Side-chain changes in a helical minibinder against TusB

A binder at this site on TusB, a sulfurtransferase complex subunit from Pseudomonadota, had to cover a largely helical surface where leucine, methionine and aromatic side chains lay among acidic and other polar groups. Burying nonpolar atoms is generally favorable, but taking water away from a charged neighbor carries a cost unless something replaces it.

Target sequence: MKIVINIHADTFLLCHEALSMAFALAAFDHQIQLTIGDGMLNLLLDEPMGKLAHMLASLDMYDMPPAWLALADFDRFKAWQANLSADFDWCAQVSLQPTTAPHFDTTFDL

Starting binder sequence: SKQEIKDTLKSLIDQATPVITYLIAKTKSKAKKALYTEASNNLINFAKEVYEQFFGDPADTRELTPDEEKDLTFFNKRLKQLIEVIKQN

Modelled complex:
Amino acid sequence: MKIVINIHADTFLLCHEALSMAFALAAFDHQIQLTIGDGMLNLLLDEPMGKLAHMLASLDMYDMPPAWLALADFDRFKAWQANLSADFDWCAQVSLQPTTAPHFDTTFDL
Amino acid sequence: SKQEIKDTLKSLIDQATPVITYLIAKTKSKAKKALYTEASNNLINFAKEVYEQFFGDPADTRELTPDEEKDLTFFNKRLKQLIEVIKQN
């Protein structure tokens, strides 16, 4: 089953739960696509070596594609990344959301 | 209410644990089984940590703030949705 999980939450509690849910669903043979909203991106940029960043670095281990950022958030992320002296593992696990979305069987808005 | 949220979270943790354990036991791939175990334990352990943080001290009679009540209500709703999806597999 193809599932998109849109993470709208802006607190650690709810973002952690959303990632934990995504990993559990991917582990049970679902195809999971994540989108990361501005709230979760703020948490990642504030603590780029924190728990959420560590969890996000594990997406490919669950056969999940990179999480999507909307254009404005992706631009913000790239500007932030350009000021780094070193890259973080989770940075490879985000990408620009495509303009034409593929079909999903189920959507979770979290 | 604080008590209603507490009771719901406890019930969801109790419901999820045997469902996840059963599904892990049925997993075909050894490598997938290890990932299932890690992901599922992280979810259940996080839910237990949330329970302990907000409800673990019976002497703590503090009311939840409106933001806490909203966030924990959403937490319970999403955990319930996950359990229902997992049960269908």

All structures and binding outcomes described here were predicted by a computational model, and none was measured in an experiment. The starting binder met the target mainly through its second and third helices. Each candidate carried one binder mutation and was compared with the reference, meaning the best design up to that point.

Leu82 to Phe, in the third helix, gave a far better predicted binder than the starting design. The leucine had rested against target Met21 and Leu25, and the ring kept both while also reaching Ala24. Binder Ala39 gained contact with target Ala24, and binder Leu43 with target Met21. The larger side chain probably filled this nonpolar patch more completely, and the candidate became the reference.

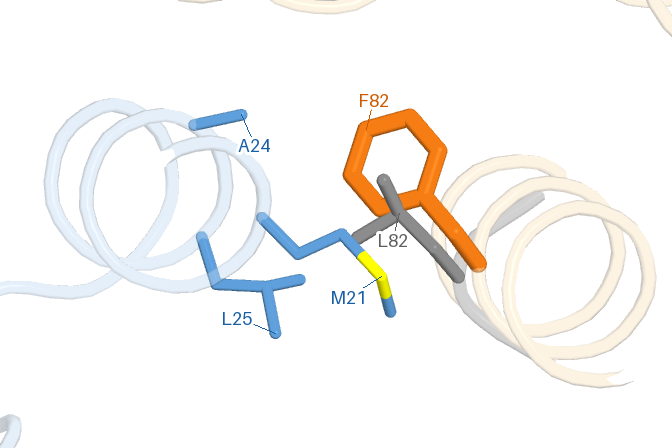
Binder Leu82 to Phe, with the old side chain in gray, the new one in orange, and target Met21, Ala24 and Leu25 in blue. Dashes in these pictures mark polar contacts in a single prediction; the text counts only contacts that most of the models share.

Leu35 to Lys, in the second helix, was about level by the score and was not kept. Nonpolar contact with target Tyr62 gave way to a salt bridge with target Asp63 and a hydrogen bond to the backbone of target Met61. The two arrangements seemed to be of similar worth.

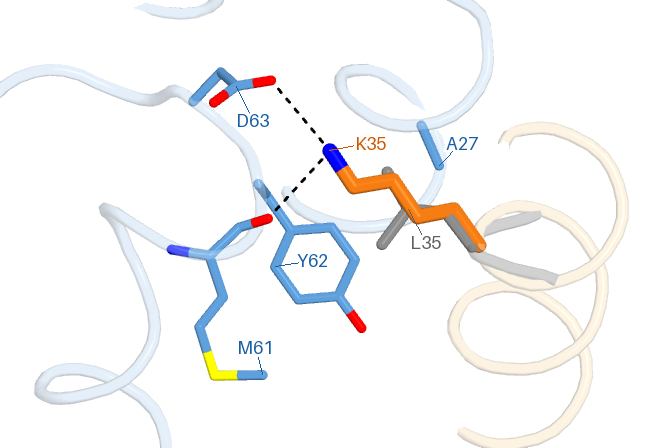
Binder Leu35 to Lys beside target Ala27, Met61, Tyr62 and Asp63.

Glu38 to Asp, also in the second helix, left predicted binding about the same, and the reference stood. The glutamate had only grazed target Tyr62 and the shorter aspartate found no consistent partner, so there was apparently little to lose.

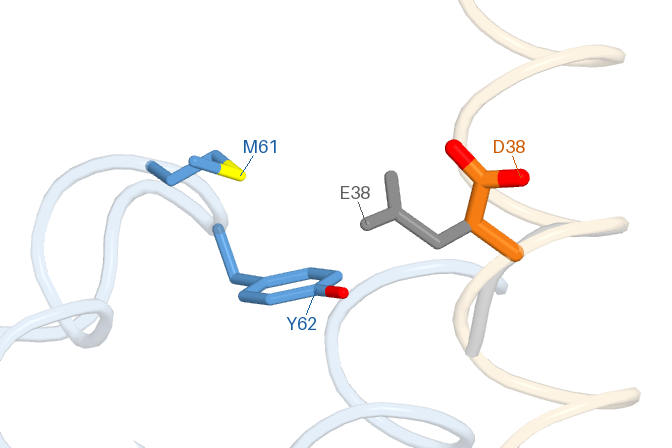
Binder Glu38 to Asp with target Met61 and Tyr62.

Asp71 to Gly, in the third helix, was far inferior by the score. The aspartate had lain against target Thr11 and Leu14, whereas glycine only skimmed Leu13 and Leu14. Removing the side chain probably uncovered this end of the site, and the flexibility of glycine may also have loosened the helix.

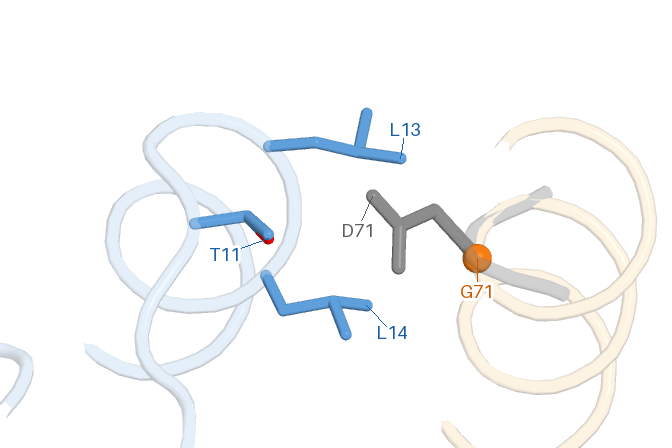
Binder Asp71 to Gly near target Thr11, Leu13 and Leu14.

Changing Leu79 to His in the same helix produced a much poorer predicted binder. The leucine's backbone had formed a hydrogen bond with target Glu17, a residue that histidine hardly reached. Binder Leu43 also lost target Met21, although binder Val85 gained target Leu25. Since the original bond came from the backbone, the harm may have been indirect, with the polar ring disturbing how the helices sat together.

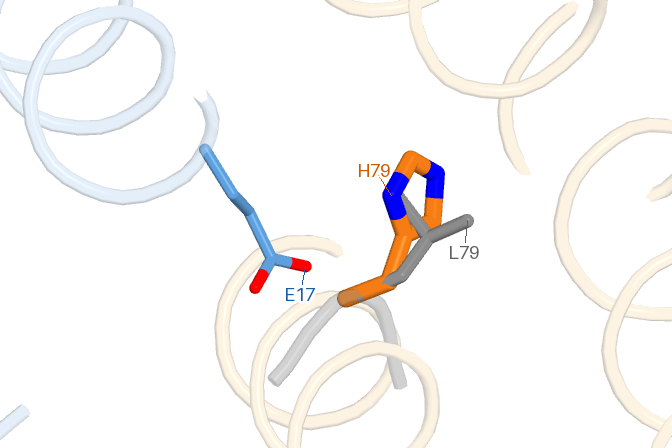
Binder Leu79 to His with target Glu17.

Leu43 to Ala, in the second helix, was inferior by the score by a wide margin. Leucine had spanned target Ser20 and Met21, but alanine reached only Ser20. New contacts from binder Val85 to target Leu25 and from binder Asn89 to target His30 did not compensate. A lone methyl group likely left a gap in the middle of the interface.

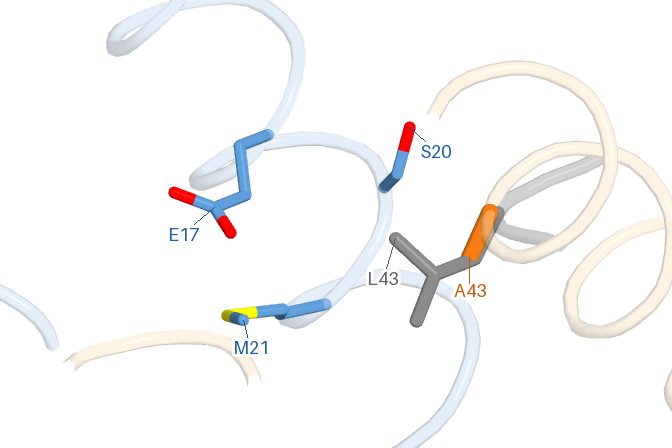
Binder Leu43 to Ala beside target Glu17, Ser20 and Met21.

Phe75 to Tyr, in the third helix, made a poorer predicted binder. Tyrosine retained the contacts with target Leu13 and Glu17 and added Leu14, so the contacts alone did not explain the result. One possibility was the cost of partly burying a hydroxyl group without a partner.

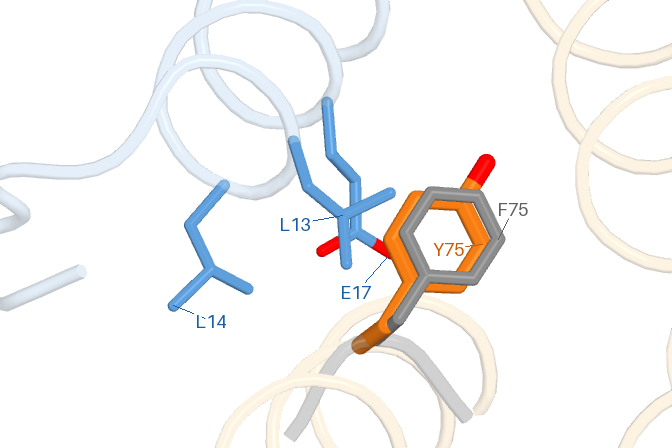
Binder Phe75 to Tyr among target Leu13, Leu14 and Glu17.

Tyr36 to Arg, in the second helix, was far superior by the score. Like tyrosine, arginine lay along target Ala27 and Phe28 and donated a hydrogen bond to the Ala27 backbone, but it also formed a salt bridge with target Asp29. Its long carbon chain apparently preserved the packing while its charged tip suited the acid. Elsewhere, binder Arg78 and Asn89 gained hydrogen bonds to the backbones of target Leu14 and Phe28, respectively, and binder Val85 met target Leu25. Arg36 joined Phe82 in the reference.

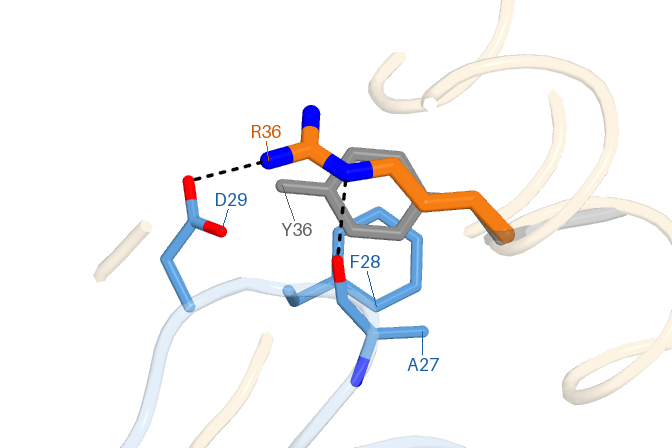
Binder Tyr36 to Arg with target Ala27, Phe28 and Asp29.

Arg78 to Met, in the third helix, yielded a comparable predicted binder and was not carried forward. Arginine had touched target Leu14, Glu17 and Leu110, with a salt bridge to Glu17 and a hydrogen bond to the Leu14 backbone. Methionine gave up those polar bonds and settled against target Glu17, Ala18 and Leu110, which suggested that the positive charge was dispensable.

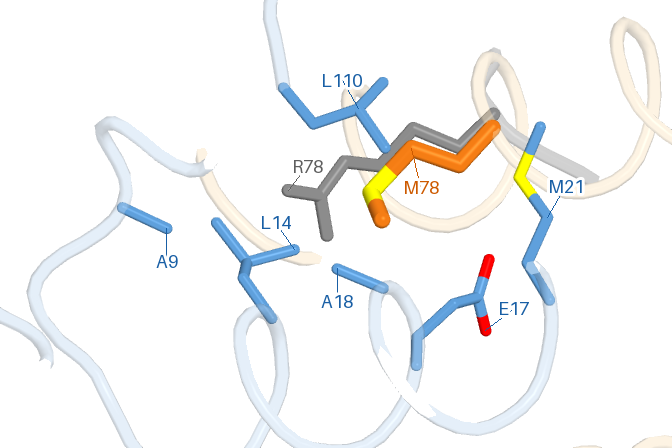
Binder Arg78 to Met near target Leu14, Glu17, Ala18 and Leu110.

Phe46 to Leu, in the second helix, made no clear difference by the score, so phenylalanine stayed. Leucine held on to target His16 and Glu17, while target Leu13 lost contact with both this position and binder Val50. A smaller hydrophobic side chain appeared sufficient.

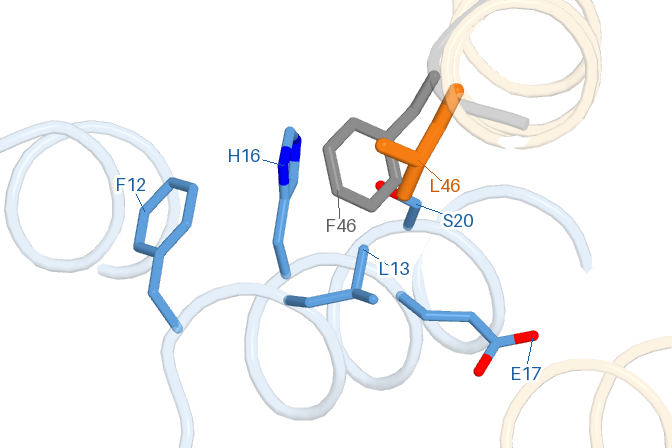
Binder Phe46 to Leu beside target Leu13, His16 and Glu17.

Asp71 to His roughly matched the reference in predicted binding and did not replace it. In this reference the aspartate leaned on target Leu14, and histidine touched both Thr11 and Leu14. Set beside the glycine result, this implied that having a side chain here mattered more than having a negative charge.

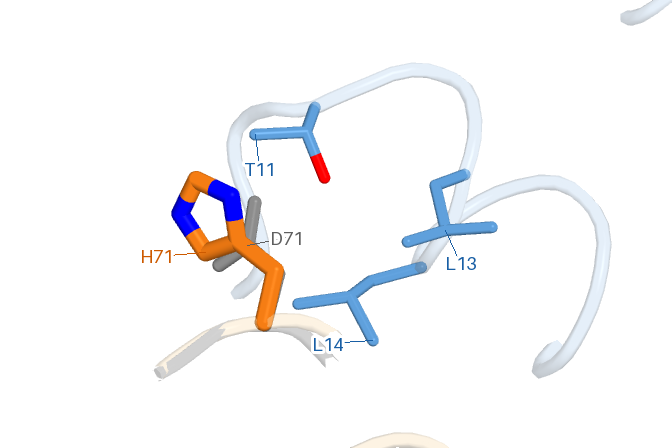
Binder Asp71 to His with target Thr11, Leu13 and Leu14.

Phe74 to Met, in the third helix, was essentially tied by the score and was set aside. Either side chain covered target Leu14, and binder Asp71 gained a hydrogen bond to target Thr11. A flexible nonpolar chain seemed to serve as well as the ring.

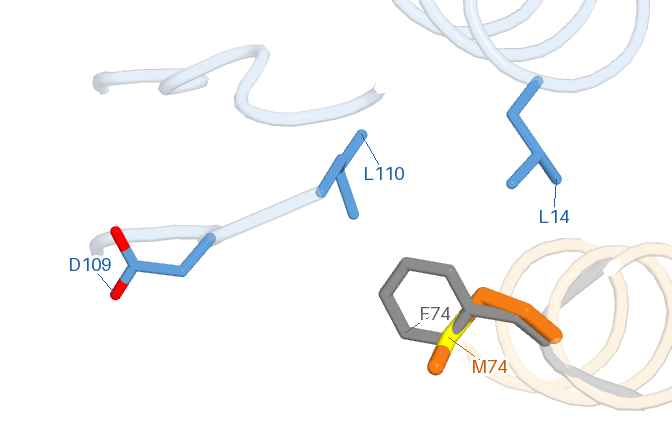
Binder Phe74 to Met near target Leu14, Asp109 and Leu110.

The candidate with Phe46 changed to Lys was a poorer predicted binder. Of the ring's contacts with target Leu13, His16 and Glu17, lysine retained only His16, and it formed no salt bridge with the glutamate. Binder Leu43 and Val50 also lost target Met21 and Leu13, respectively. A charged tip was probably a poor substitute for nonpolar bulk.

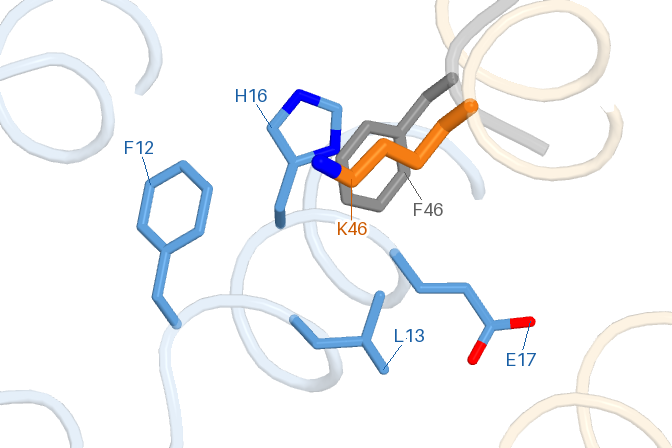
Binder Phe46 to Lys among target Phe12, Leu13, His16 and Glu17.

Val85 to Ile, late in the third helix, was neither superior nor inferior by the score, and valine remained. Isoleucine kept target Leu25 and Phe108 but lost Met1 and His30, which hinted that the latter contacts contributed little.

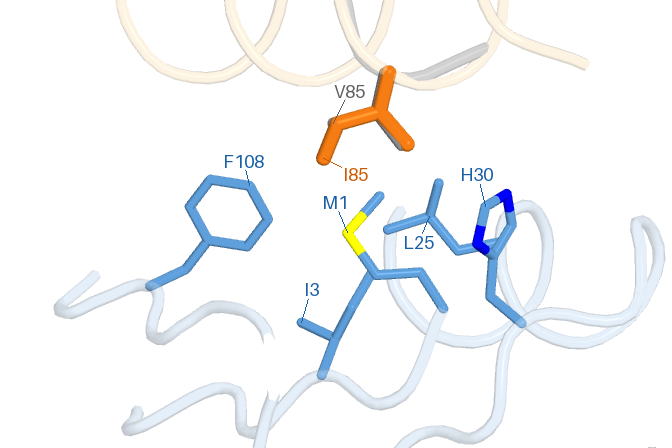
Binder Val85 to Ile with target Met1, Leu25, His30 and Phe108.

Phe46 to Thr proved inferior by the score. Threonine touched target His16 but no longer Leu13 or Glu17, and binder Val50 parted from target Leu13. The tolerated leucine had also lost Leu13, so the likelier cause was the missing nonpolar cover over target Glu17, a loss shared with lysine.

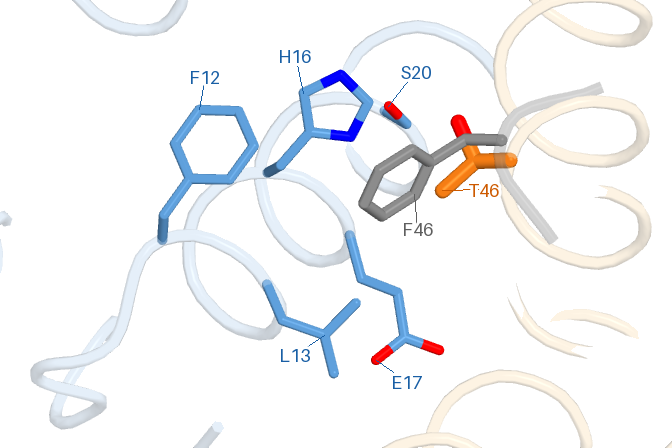
Binder Phe46 to Thr beside target Leu13, His16 and Glu17.

Phe75 to Lys resulted in a far poorer predicted binder. The ring had covered target Leu13, Leu14 and Glu17, while lysine kept Leu14 and formed a salt bridge with Glu17. Binder Leu43, Phe46 and Val50 lost target Ser20, His16 and Leu13, respectively. The ring may therefore have helped seat the neighboring helix, a role the new ion pair did not fill.

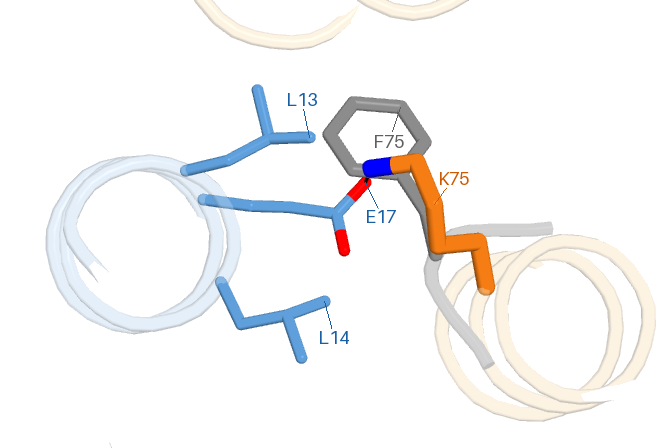
Binder Phe75 to Lys with target Leu13, Leu14 and Glu17.

Ser40 to Asn, in the second helix, was inferior to the reference by the score. Serine had only brushed target Phe28, whereas asparagine sat against target Ala24. The added contact did not account for the decline, although a larger polar group may have been awkward beside this nonpolar patch.

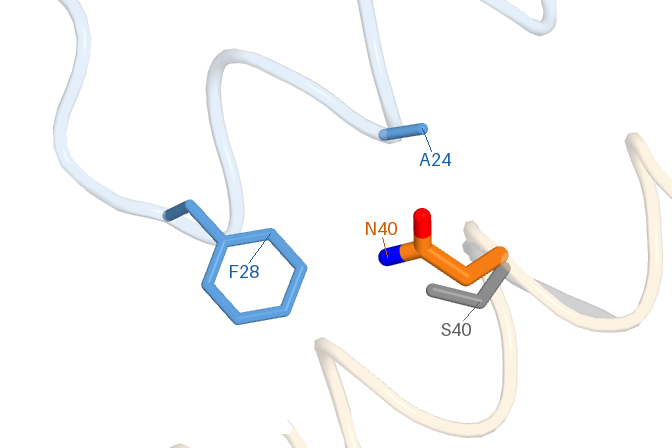
Binder Ser40 to Asn near target Ala24 and Phe28.

Ala39 to Leu, one position earlier, changed predicted binding little and was not adopted. Leucine kept target Phe23 and Tyr62 and exchanged Ala24 for Ala27. Farther away, binder Asp71 gained packing and a hydrogen bond with target Thr11, while binder Arg78 lost its hold on target Leu14. There seemed to be room for extra bulk but no net reward.

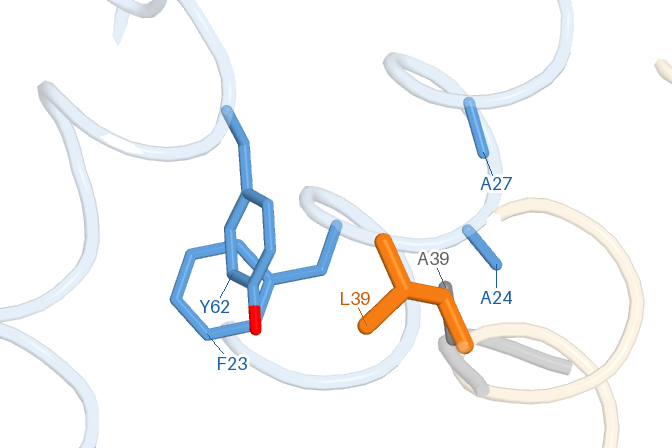
Binder Ala39 to Leu among target Phe23, Ala24, Ala27 and Tyr62.

Arg78 to Asn gave a better predicted binder and became the reference. Asparagine replaced the salt bridge to target Glu17 with a hydrogen bond, kept target Leu110, and traded target Leu14 for Met21. Binder Asp71 also gained packing and a hydrogen bond with target Thr11, though the same gain had appeared before without benefit. Because methionine had been neutral here, removing the charge was unlikely to be the whole reason, and a compact polar group that still engaged Glu17 may simply have fitted better.

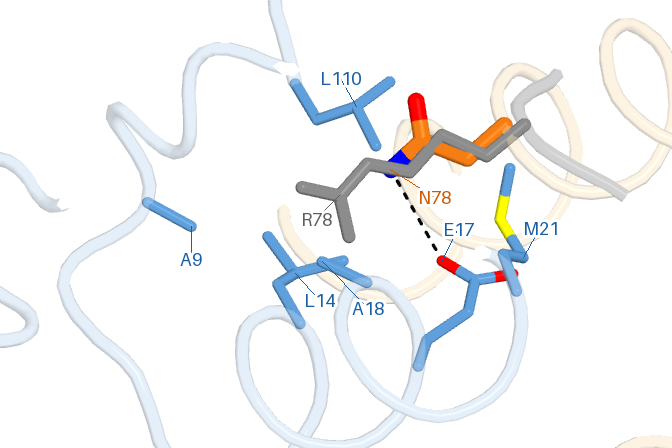
Binder Arg78 to Asn with target Leu14, Glu17, Met21 and Leu110.

The best design overall combined Leu82 to Phe, Tyr36 to Arg and Arg78 to Asn. It was far superior to the starting design by the score, and its interface was predicted with confidence.

Final binder sequence: SKQEIKDTLKSLIDQATPVITYLIAKTKSKAKKALRTEASNNLINFAKEVYEQFFGDPADTRELTPDEEKDLTFFNKNLKQFIEVIKQN

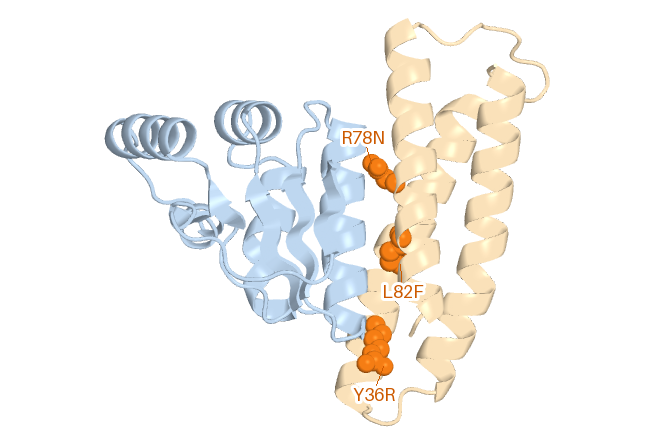
The whole final complex, with the target in pale blue, the binder in pale orange and the side chains that differ from the start as orange spheres.

Taken together, the predictions favored a hydrophobic center carried by the binder's second and third helices: Phe82 over target Met21, Ala24 and Leu25, Leu43 against target Ser20 and Met21, and Phe75 over target Leu13, Leu14 and Glu17. Binder position 46 called for a sizeable nonpolar residue, either phenylalanine or leucine. Around that center, the favored polar residues were binder Arg36, paired with target Asp29, and binder Asn78, hydrogen-bonded to target Glu17. Binder position 71 accepted aspartate or histidine, and positions 35, 38, 39, 74 and 85 each tolerated the one alternative tried.

On the binder, the predictions disfavored cutting position 43 back to alanine or 71 to glycine, placing lysine or threonine at 46 or lysine or tyrosine at 75, and introducing histidine at 79 or asparagine at 40. A new salt bridge was favored where the existing packing survived, and brought no predicted gain where it came at the expense of that packing.